The target is the probable hydrogen peroxide-inducible genes activator from Actinomycetes.

Target sequence: MAKSFTLVQLRYFTVVARLENMRAAAYELNVTQSTLSAAIGQLEREVGVQLFHRRSNRGLRLTPAGRRLLVGARSVLEDADLLYHSVRAEREELAGDLVAGIFSPLAPFLAPRILTEFERRHPQVKLSFLEVDQERLIRALAEGTCETALMYDLGLGTEYAYEVLQRVPPHLLVAEDHPRAATPDQPVHLRDFEAEPFILLDLKHSREYYLDIFKRLQIRPRIRHLVSGYETVRSYVSMGHGYSLLNWRLSRDVTYAGGRVVSLELADDLPPTELVLVRLRGGRATRKSLAFQEICIELLADY

Starting minibinder sequence: MTAKEELYEELEDRDDFEVDEEDKEKMKKIIKKHRPQFSDELINWAIDFFLEENKDGKVTVREMVENLIHQFDLDGEDR

All structures and changes in binding described here are computed predictions, and none has been measured.

## Variant 1

In the binder, p.Glu41Lys/p.Leu42Ile/p.Phe50Met appears detrimental to predicted binding. All three positions lie in helix 3. Lys41 replaces a salt bridge to target Arg207 with a like-charge pairing. Ile42 keeps target Leu226 but trades Leu211 for Arg207, and Met50 only grazes target Arg220, where the phenylalanine ring rests. Any of these could contribute, and the starting design remains the baseline.

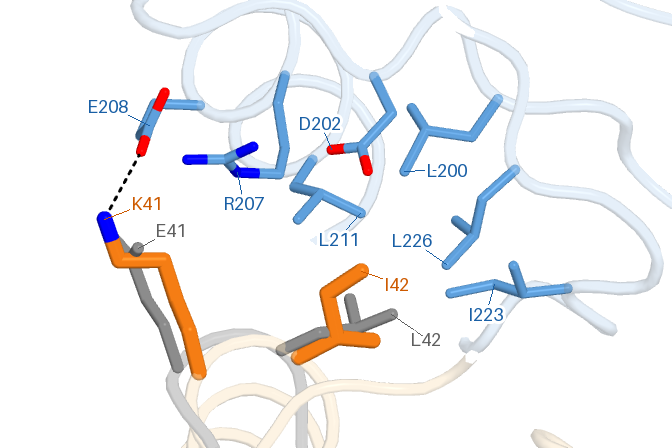
Binder p.Leu42Ile/p.Glu41Lys near target Arg207, Glu208, Leu211 and Leu226, with old side chains gray, new ones orange and target residues blue. Here and below, any dashes link polar atoms that lie close in one sampled model; the description keeps to bonds found in a majority of the models.

## Variant 2

With p.Trp45Val/p.Gln71Ile/p.Asp73Gly, the binder is predicted to hold the target far more loosely than the baseline. Originally, Trp45 covers target Leu211 and Pro221, Gln71 in helix 4 lies against target Arg220, and loop residue Asp73 pairs with target Arg222 and Arg224. The variant cannot be placed reliably, so lost aromatic bulk and charge are only plausible causes.

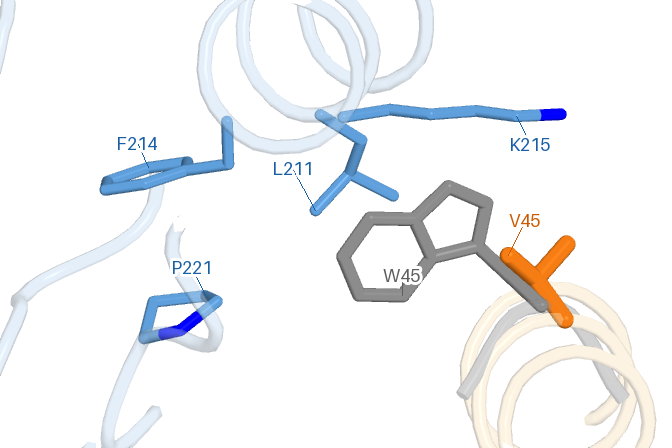
Binder p.Trp45Val, laid onto the earlier design's pose, near target Leu211, Phe214, Lys215 and Pro221.

## Variant 3

The binder bearing p.Glu12Lys/p.Lys29Glu/p.Gln71Thr falls far short of the baseline in predicted binding. Neither loop residue Glu12 nor Lys29 in helix 2 has a steady target partner, whereas Gln71 touches target Arg220 and shares a backbone hydrogen bond with Ile223. No dependable complex emerges, so contacts cannot show which substitution is responsible.

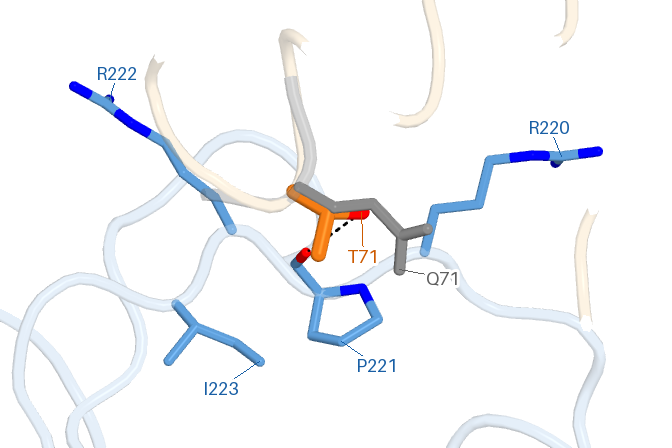
Binder p.Gln71Thr beside target Arg220 through Ile223.

## Variant 4

On its own, p.Glu52Asp appears highly detrimental to predicted binding. Glu52 in helix 3 forms a salt bridge with target Lys215. Aspartate keeps the charge with a shorter reach, yet the binder's placement becomes uncertain altogether. That one contact does not readily explain so large an effect.

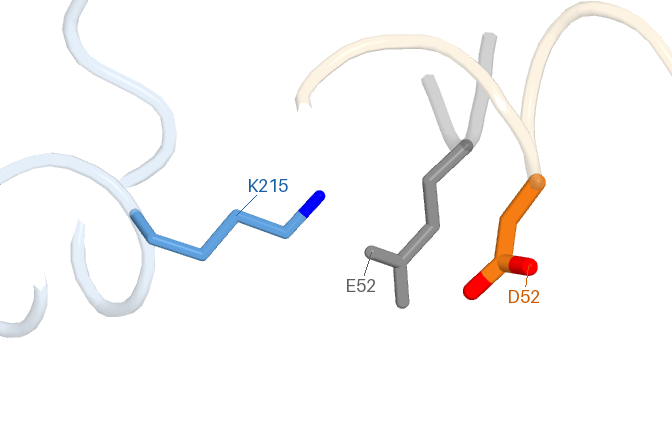
Binder p.Glu52Asp beside target Lys215.

## Variant 5

The combination p.Phe17Glu/p.Glu53Phe/p.Gln71Thr yields a binder predicted to be tighter than the baseline. Loop position 53 exchanges a salt bridge with target Arg220 for packing against Gln218. Thr71 keeps the backbone bond to target Ile223, packs against that residue and adds a hydrogen bond to the Pro221 backbone, a role suited to a short hydroxyl-bearing side chain. Loop position 17 has no steady contact either way.

Binder Leu42 also gains target Ile223 and His70 gains target Glu194, while binder Gln37 and Phe49 release Leu226 and Arg220, respectively. Thr71 is also present in variant 3, so context evidently matters and no substitution earns sole credit. All three enter the new baseline.

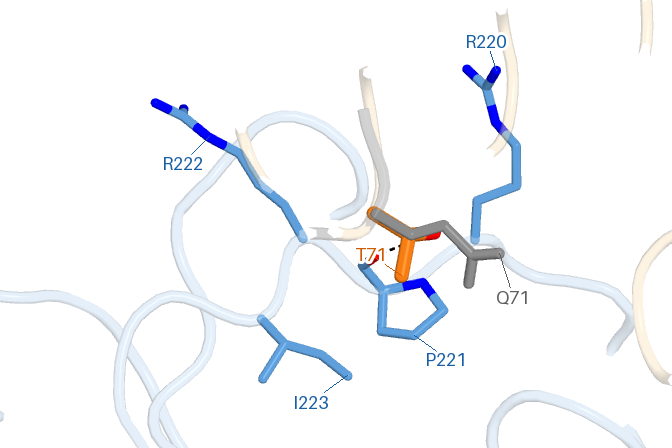
Binder p.Gln71Thr with target Arg220, Pro221, Arg222 and Ile223.

## Variant 6

The binder bearing p.Phe38Ile is predicted to underperform the baseline. Loop residue Phe38 rests on Leu226 in a target strand, which the shorter isoleucine scarcely reaches. Binder His70 also loses target Glu194, and Thr71 loses its bond to target Pro221, suggesting that the ring helps seat the wider interface.

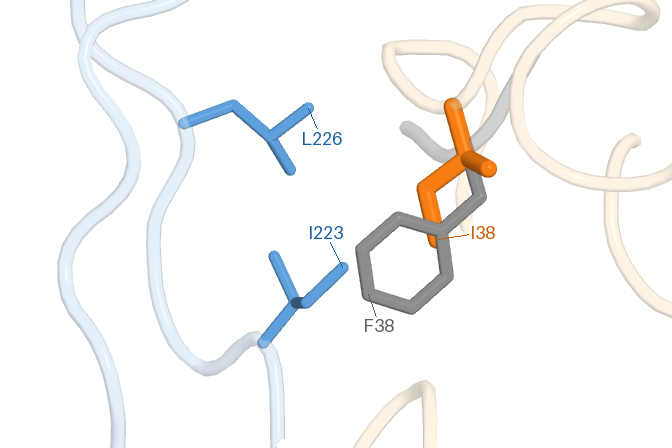
Binder p.Phe38Ile near target Ile223 and Leu226.

## Variant 7

The set p.Phe49Tyr/p.Glu52Met/p.Asp73Asn appears unfavorable for computed binding. Tyr49 in helix 3 adds hydrogen bonds to the backbone of target Phe214 and Ile219 but leaves Gln218. Met52 gives up the salt bridge to target Lys215, and Asn73 reduces the one with target Arg222 to a hydrogen bond. Removing two acids from this basic surface may outweigh the new bonds.

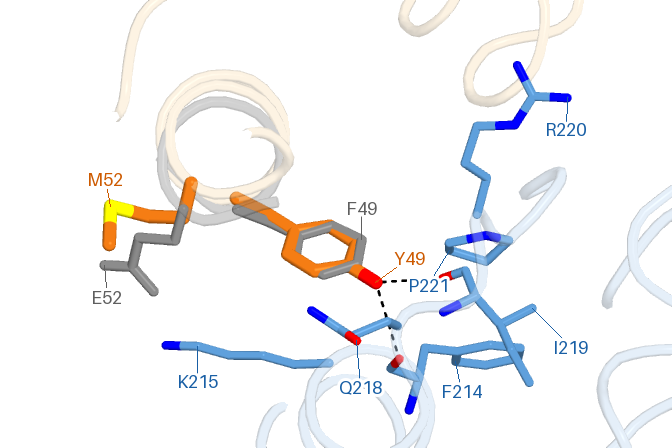
Binder p.Phe49Tyr/p.Glu52Met near target Phe214, Lys215, Gln218 and Ile219.

## Variant 8

With p.Phe49Tyr/p.Asn67Phe/p.Thr71Phe, modelled binding is far looser than the baseline's. Tyr49 again bonds to the target backbone. In helix 4, Phe67 and Phe71 replace hydrogen bonds to target Arg220 and Pro221 with packing, although the backbone link to Ile223 survives. Binder Leu42, Trp45 and Phe50 all lose packing partners, so the added rings may be displacing helix 3.

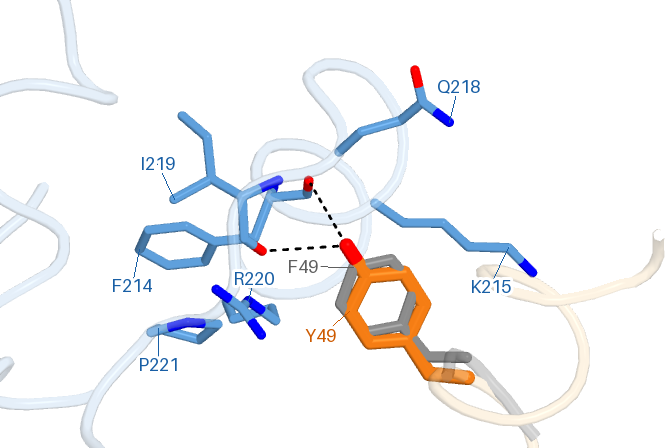
Binder p.Phe49Tyr near target Phe214, Lys215 and Ile219.

## Variant 9

The binder bearing p.Phe38Val/p.Glu41Arg/p.Phe50Leu is expected to underperform the baseline by a wide margin. Val38 hardly reaches target Leu226, Arg41 puts a positive charge beside its former salt-bridge partner, target Arg207, and Leu50 loses target Arg220. This echoes variants 1 and 6: smaller hydrophobic side chains seem poor replacements for these rings, and charge repulsion probably adds to the cost.

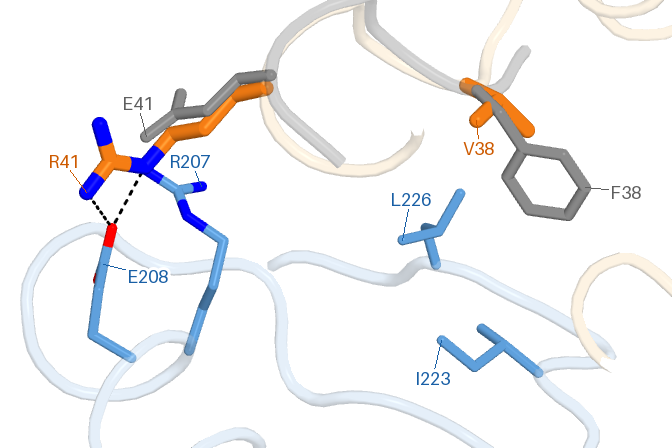
Binder p.Glu41Arg/p.Phe38Val near target Arg207, Glu208, Ile223 and Leu226.

## Variant 10

The set p.Glu12Lys/p.Asn67Asp/p.His70Glu appears to weaken predicted binding. Asp67 turns a hydrogen bond with target Arg220 into a salt bridge. However, Glu70 in helix 4 keeps only packing on that arginine, losing histidine's bonds to the target backbone at Glu194 and Arg220 and its packing on Glu194 and Arg222. Binder Thr71 also loses its bond to target Pro221, and position 12 still has no steady partner. The new charge pair apparently cannot compensate.

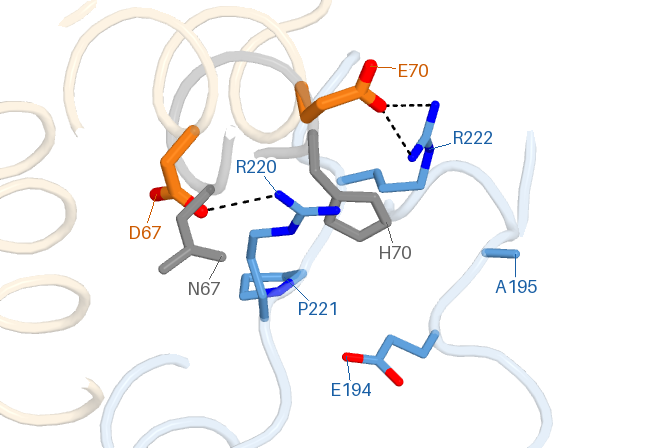
Binder p.His70Glu/p.Asn67Asp near target Glu194, Arg220 and Arg222.

## Variant 11

The single substitution p.Phe53Tyr gives tighter predicted binding than the baseline. The ring stays against target Gln218 and now reaches Arg220, which binder Asn67 also begins to pack against. Tyrosine's polar tip plausibly suits this polar target loop, although no hydrogen bond from it is seen. Tyr53 joins the baseline.

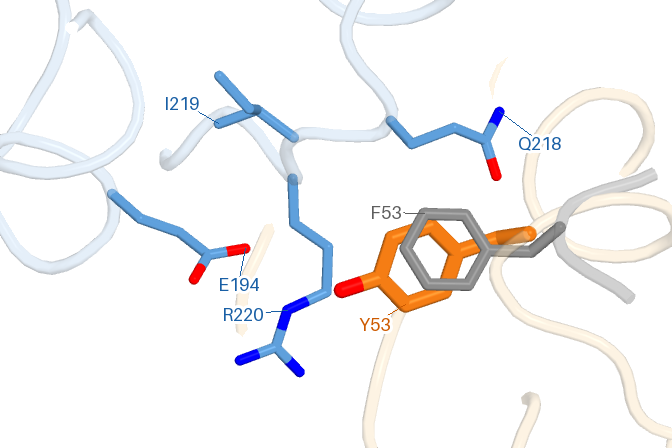
Binder p.Phe53Tyr near target Gln218 and Arg220.

## Variant 12

The binder bearing p.Phe38Tyr trails the baseline in computed affinity. Tyr38 retains packing on target Leu226 and adds a hydrogen bond to the Ile223 backbone, but binder Leu42 loses target Leu211. Accommodating a hydroxyl in this hydrophobic patch may cost more than the bond returns.

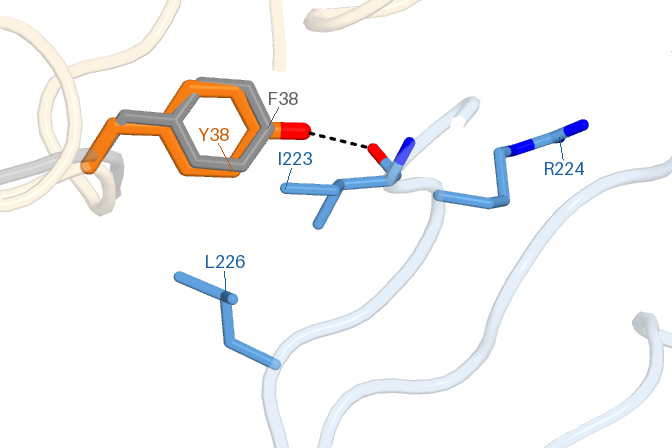
Binder p.Phe38Tyr near target Ile223, Arg224 and Leu226.

## Variant 13

Alone, p.His70Leu appears strongly detrimental to predicted binding. Leucine still touches target Arg220, but its side chain cannot hydrogen-bond to the Glu194 and Arg220 backbones, and packing on Glu194 and Arg222 disappears. Binder Phe50 and Tyr53 also lose target Arg220, suggesting that histidine's polar ring organizes this region.

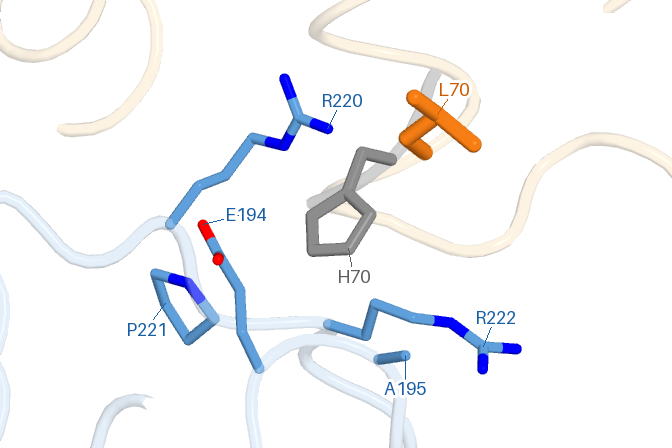
Binder p.His70Leu near target Glu194, Arg220 and Arg222.

## Variant 14

With p.Glu12Lys/p.Tyr53Pro/p.Thr71Gln, the binder is predicted to be far looser than the baseline. Pro53 loses the ring's contacts with target Gln218 and Arg220. Gln71 keeps its backbone bond to target Ile223, but its side chain leaves Pro221 and Ile223 for Arg220. Both changes plausibly hurt. Lys12 again lacks a steady contact, though it is never tested alone and cannot be ruled out.

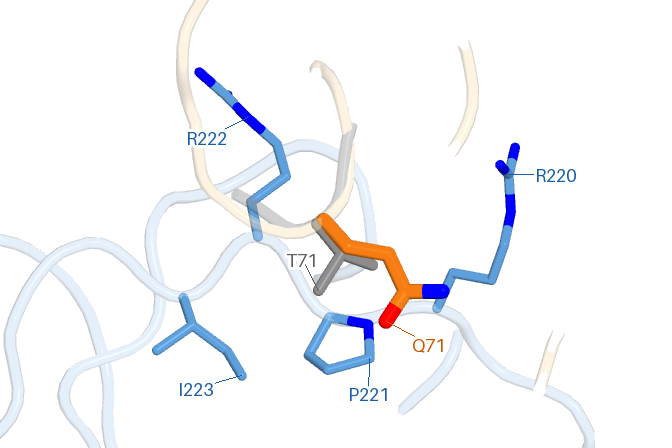
Binder p.Thr71Gln beside target Arg220 through Ile223.

## What the predictions favor

The best design is variant 11, which carries p.Phe17Glu/p.Glu53Tyr/p.Gln71Thr and is predicted to bind far better than the starting design.

Final sequence: MTAKEELYEELEDRDDEEVDEEDKEKMKKIIKKHRPQFSDELINWAIDFFLEYNKDGKVTVREMVENLIHTFDLDGEDR

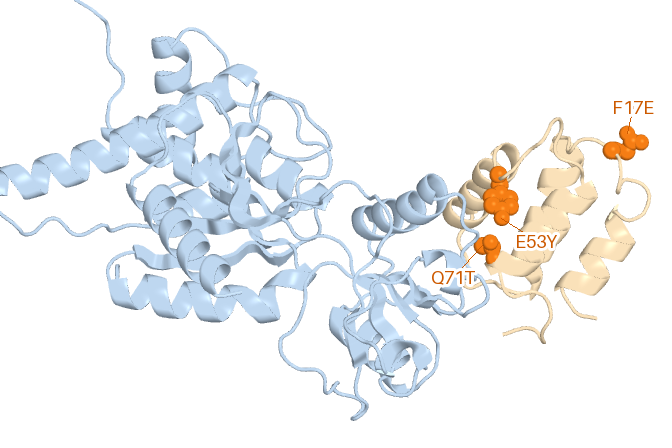
The final complex, with the target pale blue, the binder pale orange and side chains that differ from the start as orange spheres.

The predictions favor hydrophobic cover from binder Phe38, Leu42 and Trp45 over target Leu211, Pro221, Ile223 and Leu226. At position 38, phenylalanine beats both isoleucine and tyrosine. Around target Gln218 to Arg220, they favor the binder's aromatic Phe49, Phe50 and Tyr53, though only the last is tested alone.

Helix 4 does best with polar side chains that bond to the target backbone: His70 most clearly, and Thr71 on evidence from combined substitutions. Binder Asn67 adds a hydrogen bond to target Arg220, and Asp73 complements target Arg222 and Arg224. Binder Glu41 and Glu52 are prudent to keep, although neither holds a steady salt bridge in the final model.

The predictions argue against positive charge near target Arg207, smaller replacements for the interface rings, aspartate at binder position 52 and bulky rings at 67 and 71 together. An added hydrogen bond or salt bridge is no assurance of better predicted binding when existing contacts are lost alongside it.